# Nanobody variants against an Arm DNA-binding domain-containing protein

Our target was an Arm DNA-binding domain-containing protein from Flavobacteriales.

Target sequence: MNKTFNLLFFIKKNKIRTNGTAPIYLRITIDGKAADIAAKRYIGPQKWDGKAHKALGNSQEARTLNVYLKTLEQQV

Starting nanobody, numbered sequentially along the chain: EVQLVESGGGLVQPGRSLTLSCAASGFTFTNYDMGWYRQAPGKQRELVAAIFSFGTYYADSVKGRFTISRDNAKNSIYLQMNSLRPEDTALYYCAAISPASDVDYWGQGTQVTVSS

Backbone model:
């Protein structure tokens, strides 16, 4: 049996709040089956790097969010 | 009035230990994640350690040497710094991190200097 495991952060643009921010989710894929868990953080879509799956830039806010996301990933 | 007051900094020799303390007042302490940042001259402020609701973070440069802790009854966080190195020399800041991952409140900082 080939076991694969993948973790990916993404935003759900279809769930943008009235303040313009979208929720961040962690997708967990095991042997091709995916489940999404809420990261309990939000970001404006213009500040999200969809290719790198993290916040864009090196502002204090971006660096703090990326640390939060990395730390959450490590708990899975 | 919100206050974050750091203490415990000083001048120490390499290999020694220090404990930093941060006392918070003027806001609901338990609503915030908490962290320690540091800034050396000419460098960007960096996150050294943080306590989130689900776990802790340590920068790679301090893992195994530094320990963050939190006491909600005393509205305080601490940073135990062991095996200090000259590279740890910096102004250390206590920070309250909102759920939006912004720092809402900063302390004024406490200086740590590691030198022979």
């Amino acid at each position: 049996m080939n076991k694969t495991f993948n973790l990916l952060f993404f935003i759900k643009k279809n769930k943008i709040r009235t303040n313009g921010t979208a929720p961040i989710y962690l997708r967990i894929t095991i042997d091709g089956k995916a489940a999404d868990i809420a990261a309990k953080r939000y970001i404006g879509p213009q500040k999200w790097d969809g290719k790198a799956h993290k916040a864009l830039g090196n502002s204090q806010e971006a660096r703090t969010l990326n640390v939060y996301l990395k730390t959450l990933e490590q708990q899975v | 009035e919100v206050q974050l007051v750091e203490s415990g900094g000083g001048l120490v020799q390499p290999g020694r230990s220090l404990t930093l303390s941060c006392a918070a007042s003027g806001f609901t302490f338990t609503n915030y994640d908490m962290g320690w940042y540091r800034q050396a001259p000419g460098k960007q402020r960096e996150l050294v350690a943080a306590i989130f609701s689900f776990g802790t973070y340590y920068a790679d440069s301090v893992k195994g040497r530094f320990t963050i802790s939190r006491d909600n009854a005393k509205n305080s966080i601490y940073l135990q710094m062991n095996s200090l190195r000259p590279e740890d020399t910096a102004l250390y800041y206590c920070a309250a991190i909102s759920p939006a991952s912004d720092v809402d409140y900063w302390g004024q900082g406490t200086q740590v200097t590691v030198s022979s």

Nothing here was measured at the bench; every structure and every effect on binding was computed.

## CDR3 beside the target's strand

We begin with P99V/A100Q, in the binder's CDR3. Pro99 made a backbone hydrogen bond to the target's Arg41, while Ala100 had no steady partner. In the prediction, P99V/A100Q seemed to enhance affinity, and this mutant became the incumbent, the design on which further edits were built.

Val99 formed a backbone-to-backbone hydrogen bond with the target's Tyr42, a strand residue, and both new residues rested against that tyrosine. Unlike proline, valine has a backbone NH and favors an extended chain, which may have suited the strand, though neither edit can be credited alone.

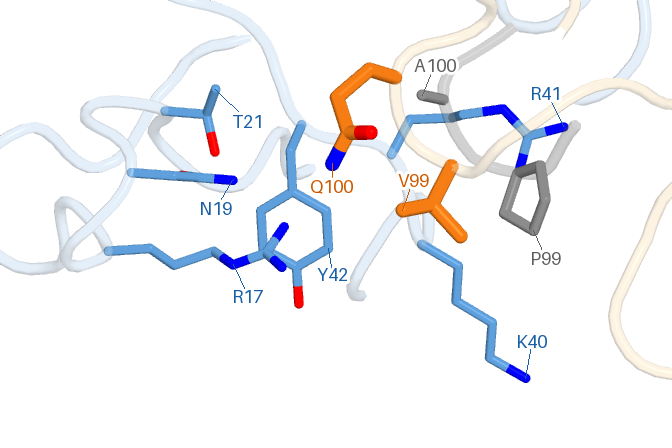
P99V/A100Q near the target's Arg41 and Tyr42, with old side chains gray, new ones orange and target residues blue. Throughout, dashed lines are the polar contacts of just the one model drawn; the description keeps to bonds found in a majority of the models.

Next door, S98E put a negative charge in place of a binder serine that only grazed the target's Arg41. The S98E mutant was expected to bind less avidly than the incumbent, so serine stayed. You might have imagined a salt bridge, but the glutamate merely grazed Arg41 as well. The contacts did not explain the loss.

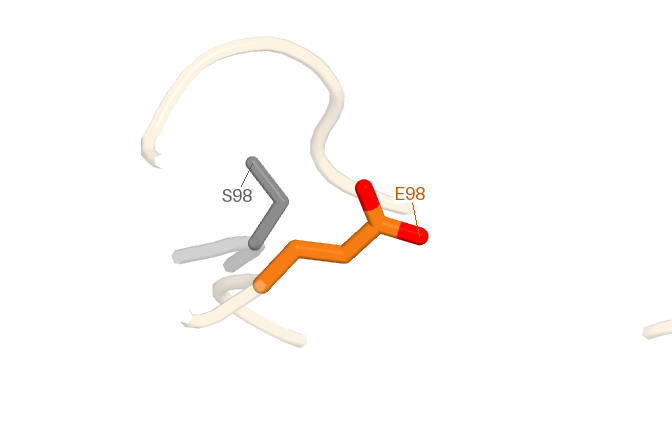
S98E, with no target residue near enough to draw.

What about the opposite charge? S98R replaced the same serine, at the fringe of the target's Arg41. The computed result was a regression from the incumbent. Arginine, too, hardly met Arg41. Since both charges lost ground, side-chain size or loop shape may have mattered more than electrostatics.

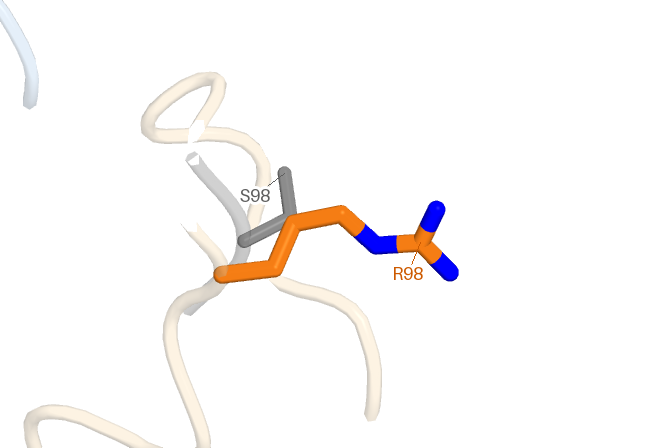
S98R, with no target residue within drawing range.

## CDR2 against the target's helix

Now to CDR2 and Y57Q. The binder's Tyr57 lay against Val67, on a helix of the target. The prediction marked Y57Q as probably a much worse binder, and it was dropped. The mutant could not be placed on the target with confidence, so there were no new contacts to read. A flexible, polar glutamine was plausibly a poor substitute for a broad ring over a hydrophobic valine.

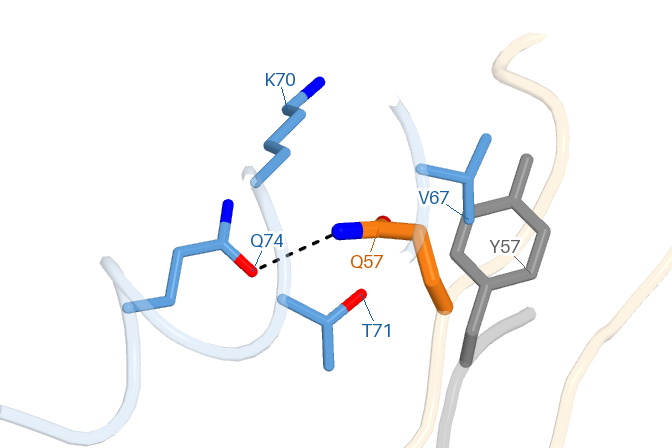
Y57Q with the target's Val67, Lys70, Thr71 and Gln74.

F52T/V99Y changed two binder loops together. Phe52 leaned on the target's Tyr68 and Thr71, and Val99 held the target's Tyr42 by packing and a backbone hydrogen bond. For this mutant, the predicted strength of binding shrank sharply, and the incumbent stood. No reliable arrangement of the complex emerged. Losing a ring at the helix could have done it, as could crowding the strand with a new one.

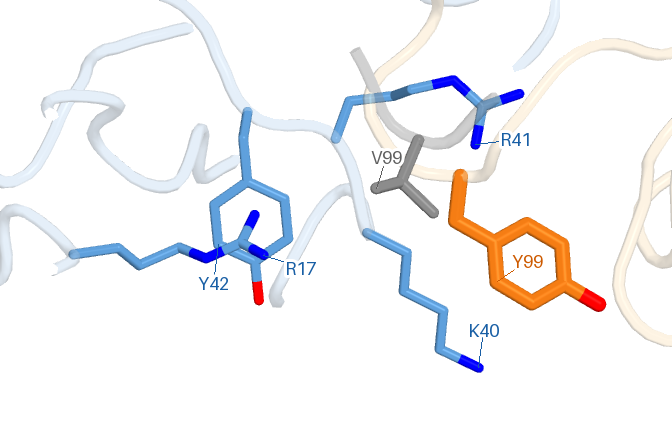
V99Y, from F52T/V99Y, laid onto the earlier design's pose near the target's Arg17, Lys40, Arg41 and Tyr42.

## The loops around the target's Arg41

S98G removed the side chain of the binder's Ser98, which only brushed the target's Arg41. S98G seemed to enhance predicted affinity, and it joined P99V/A100Q in the incumbent. Glycine was just as marginal to Arg41, so direct contacts offered no explanation. It can adopt backbone angles that other residues find costly, and perhaps it let CDR3 settle more comfortably. That would also fit the losses with glutamate and arginine.

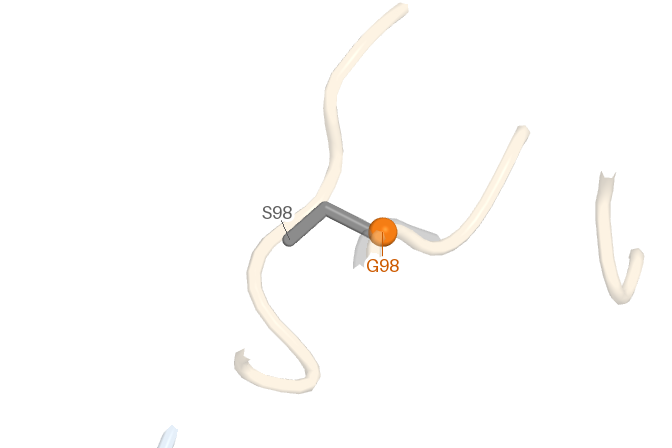
S98G, with no target residue close enough to show.

Then came V99R/S101T. The binder's Val99 was paired with the target's Tyr42, while Ser101 hydrogen-bonded to the target's Arg41 and nestled against its Thr64 and Leu65. This mutant was expected to bind far less avidly than the incumbent, and it was set aside.

Arg99 gave up Tyr42 and brought its positive charge close to Arg41. Thr101 kept only Leu65, losing the hydrogen bond despite still carrying a hydroxyl. Charge repulsion and an awkward extra methyl group were both reasonable suspects.

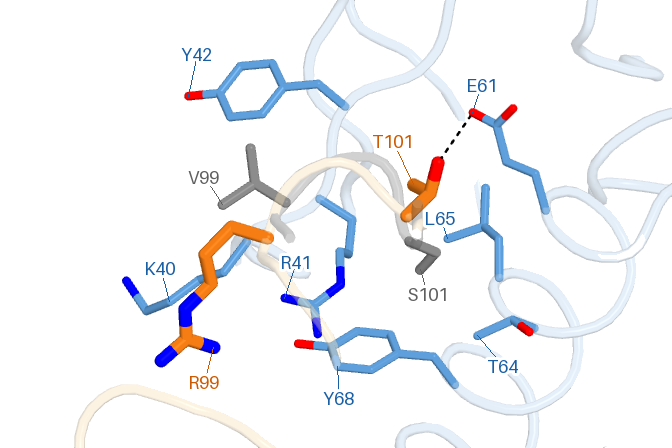
V99R/S101T among the target's Arg41, Tyr42, Thr64 and Leu65.

D33E/V99G lengthened the binder's Asp33, in CDR1, which formed a salt bridge with the target's Arg41, and pared down Val99, the partner of the target's Tyr42. The prediction was a large regression from the incumbent.

Glu33 kept the salt bridge. Gly99 left Tyr42 for a backbone hydrogen bond to Arg41, although the binder's Gln100 gained a hydrogen bond to the Tyr42 backbone. The lost valine packing is a tempting explanation, but the longer acid may have carried its own cost.

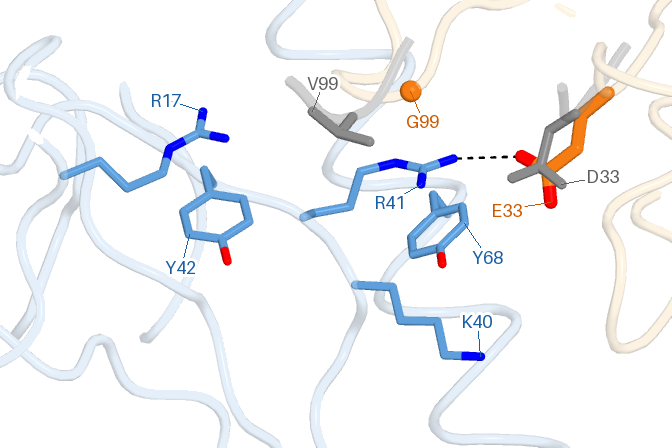
D33E/V99G with the target's Arg41, Tyr42 and Tyr68.

F52S/S101Y took a ring from one binder loop and added one to another. Phe52 covered the target's Val67, Tyr68 and Thr71; Ser101 sat against the target's Thr64 and Leu65 and bonded to its Arg41. As modelled, this was probably a far worse binder, and neither edit was kept. Its position on the target was uncertain. It may have suffered from a gap at 52, too much bulk at 101, or both.

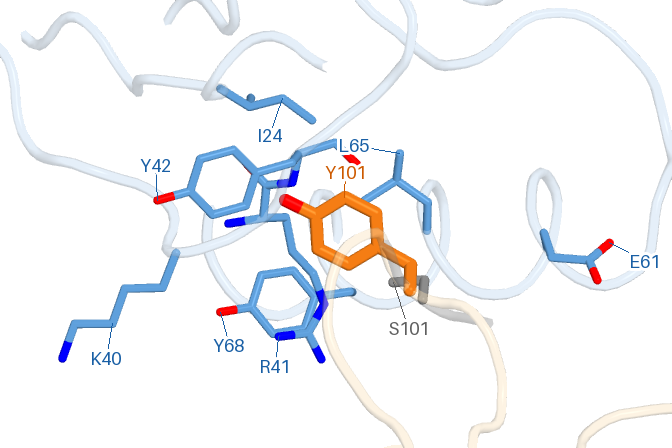
S101Y, from F52S/S101Y, laid onto the earlier design's pose near the target's Arg41, Glu61, Leu65 and Tyr68.

V103S altered a CDR3 valine that had no lasting contact with the target. For this mutant, the computed strength of binding shrank, so valine stayed.

Ser103 found no steady partner either, but look at its neighbors. The binder's Val99 lost both its backbone bond and its packing with the target's Tyr42, and Ser101 lost its bond to the target's Arg41, while the binder's Ile97 came against the target's Thr64. Val103 therefore probably helped hold the loop in shape.

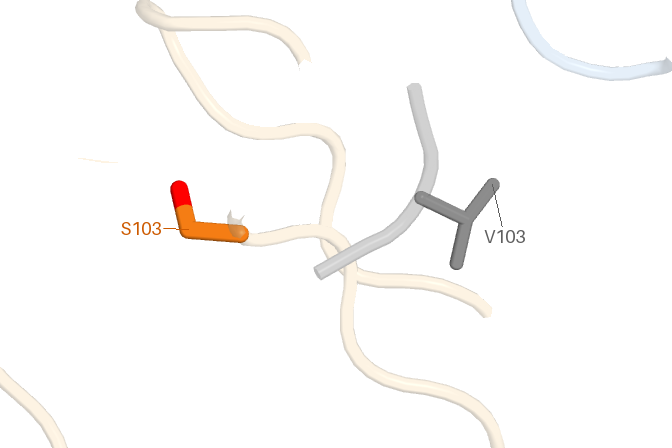
V103S, with the old binder laid onto the new pose and no target residue near enough to draw.

S101H changed only the binder serine that bonded to the target's Arg41 and touched its Thr64 and Leu65. S101H seemed to diminish predicted affinity greatly, and it went no further. Histidine retained just Leu65. The binder's Val99 and Gln100 both let go of the target's Tyr42, and Ile97 again met Thr64. The ring was likely too large for the serine's niche and displaced the loop.

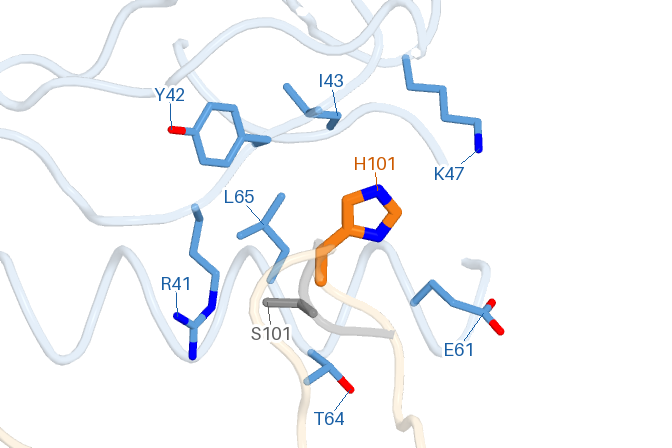
S101H with the target's Arg41, Tyr42, Glu61, Thr64 and Leu65.

## The helix face and the neighboring strand

Back in CDR2, F54G removed a binder ring that spanned the target's Tyr68, Thr71, Leu72 and Gln75. The F54G mutant was expected to bind much less avidly than the incumbent. Glycine scarcely reached Thr71, Leu72 and Gln75, and no longer met Tyr68. The binder's Ile97 picked up the target's Thr64, but that apparently could not repay the loss of so much buried surface.

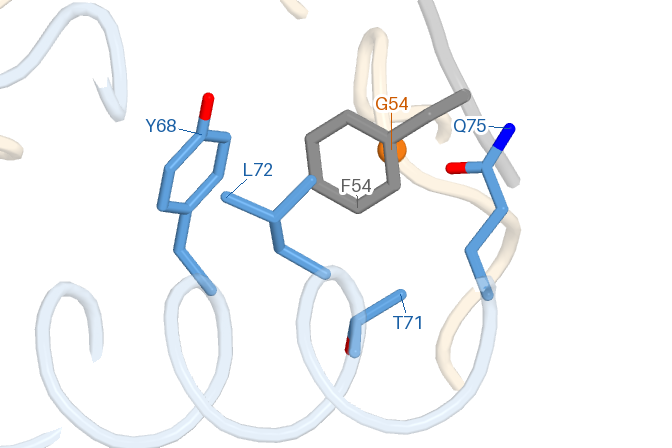
F54G facing the target's Tyr68, Thr71, Leu72 and Gln75.

D33W put tryptophan in place of the binder aspartate that paired with the target's Arg41. The computed outcome was a steep regression from the incumbent, and no trustworthy binding geometry emerged. This edit both removed a charge and added considerable bulk, so either the missing salt bridge or crowding could have been responsible.

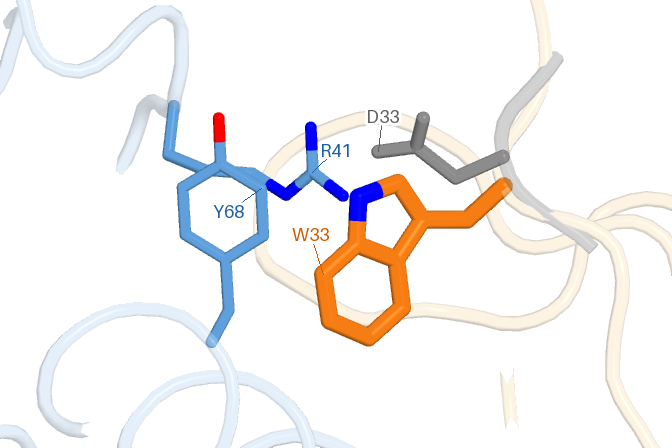
D33W laid onto the earlier design's pose, beside the target's Arg41 and Tyr68.

F54Q placed an amide where the binder's ring had covered the target's Tyr68, Thr71, Leu72 and Gln75. By prediction, it was probably a much worse binder, and phenylalanine stayed.

Yet Gln54 touched all the same residues, and it added hydrogen bonds to the Tyr68 backbone, to Thr71 and, through its own backbone, to Gln75. Why was that not enough? Polar groups must give up water to form such bonds, and the net return was likely smaller than that from burying a hydrophobic ring.

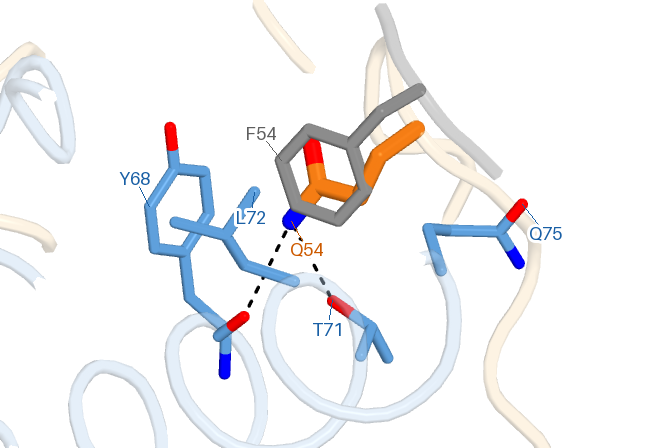
F54Q beside the target's Tyr68, Thr71, Leu72 and Gln75.

F54Y/S101T added a hydroxyl to the binder ring lying on that same patch, and a methyl group to the binder serine bonded to the target's Arg41. For this mutant, the modelled strength of binding shrank drastically, and it was not carried forward. Its placement was too uncertain to interpret. Thr101 had also appeared in an earlier large loss, but again with a second edit, so we cannot assign the blame.

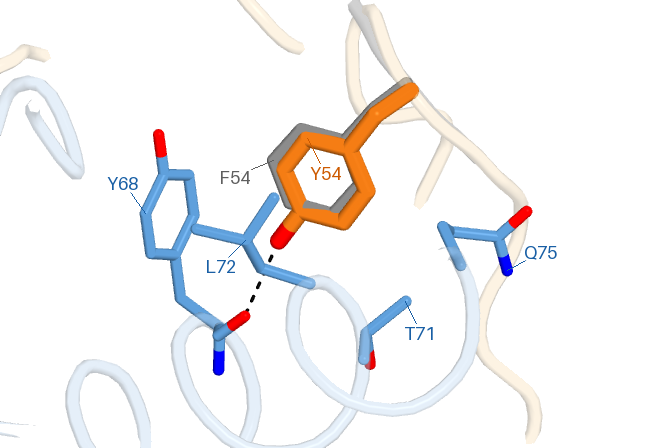
F54Y, from F54Y/S101T, with the target's Tyr68, Thr71, Leu72 and Gln75.

F52I/F54L exchanged two CDR2 rings for aliphatic side chains. Between them, the rings had covered the target's Val67, Tyr68, Thr71, Leu72 and Gln75. F52I/F54L seemed to diminish computed affinity severely, and the incumbent remained. There was no dependable structure of this complex to inspect. Hydrophobic character alone was apparently insufficient; the reach or flatness of at least one ring may have mattered.

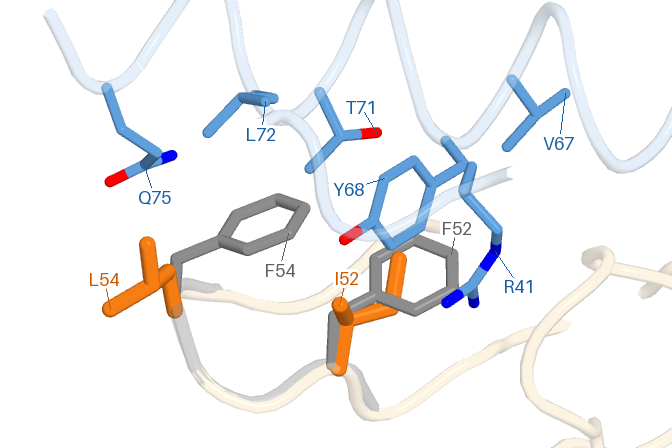
F52I/F54L laid onto the earlier design's pose, along the target's Val67, Tyr68, Thr71, Leu72 and Gln75.

F54I replaced just the binder ring over the target's Tyr68, Thr71, Leu72 and Gln75. The F54I mutant was expected to bind less avidly than the incumbent, and it was not kept. Isoleucine held on to Tyr68, Thr71 and Leu72 but lost Gln75. The setback was milder than with glycine or glutamine, suggesting that this patch rewarded hydrophobic bulk and that phenylalanine covered it more fully.

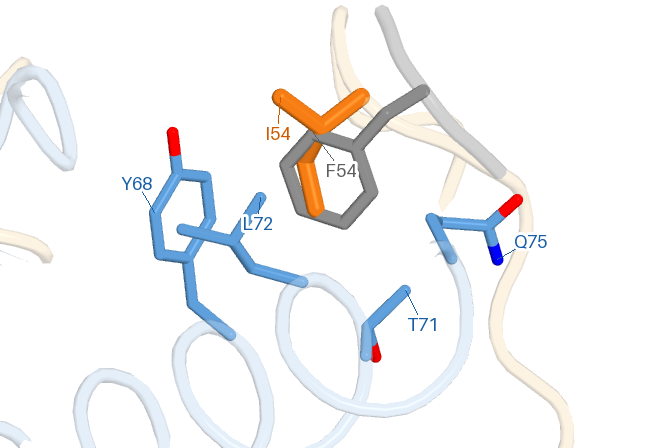
F54I against the target's Tyr68, Thr71, Leu72 and Gln75.

Over at the strand, V99L lengthened the binder valine that rested on the target's Tyr42 and bonded to its backbone. The prediction was an improvement on the incumbent, and the edit was kept. Leucine preserved both interactions and gained no new partner. Its longer side chain may have fitted the tyrosine ring more snugly, though the contacts alone did not show why it won.

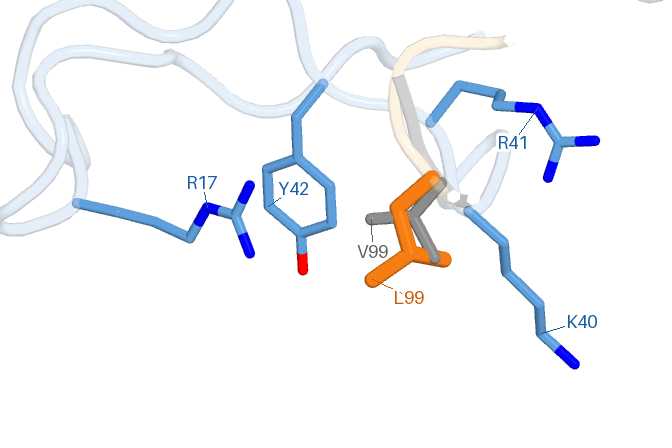
V99L near the target's Arg17, Lys40, Arg41 and Tyr42.

## The interface as a whole

That mutant was the best of the series, differing from the start by S98G/P99L/A100Q. It was predicted to bind far better than the starting nanobody, with moderate confidence in the modelled interface.

Final sequence: EVQLVESGGGLVQPGRSLTLSCAASGFTFTNYDMGWYRQAPGKQRELVAAIFSFGTYYADSVKGRFTISRDNAKNSIYLQMNSLRPEDTALYYCAAIGLQSDVDYWGQGTQVTVSS

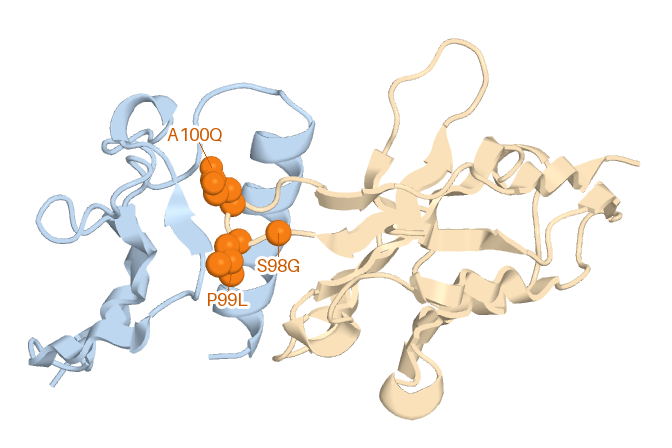
The whole final complex, with the target pale blue, the binder pale orange and the side chains changed by S98G/P99L/A100Q as orange spheres.

So what did this target want? Along its helix, from Val67 to Gln75, the predictions favored aromatic cover from the binder's Phe52, Phe54 and Tyr57, although Phe52 was never edited alone. At its Arg41, they favored aspartate at binder position 33 and a small, hydrogen-bonding serine at 101. At its Tyr42, they favored an aliphatic residue at 99, preferably leucine, paired backbone to backbone, with Gln100 alongside touching the target's Tyr42 and Thr21. Glycine at 98 and valine at 103 were preferred too, probably for loop shape. The binder's Tyr37, Leu47, Asp102 and Trp106 also met the helix, but went untested.

The predictions disfavored long charged side chains at 98, bulk at 33 or 101, and the loss of CDR2 rings, even in exchange for extra hydrogen bonds. Arginine, glycine and tyrosine at 99 deserve caution as well, though each was seen only alongside another edit.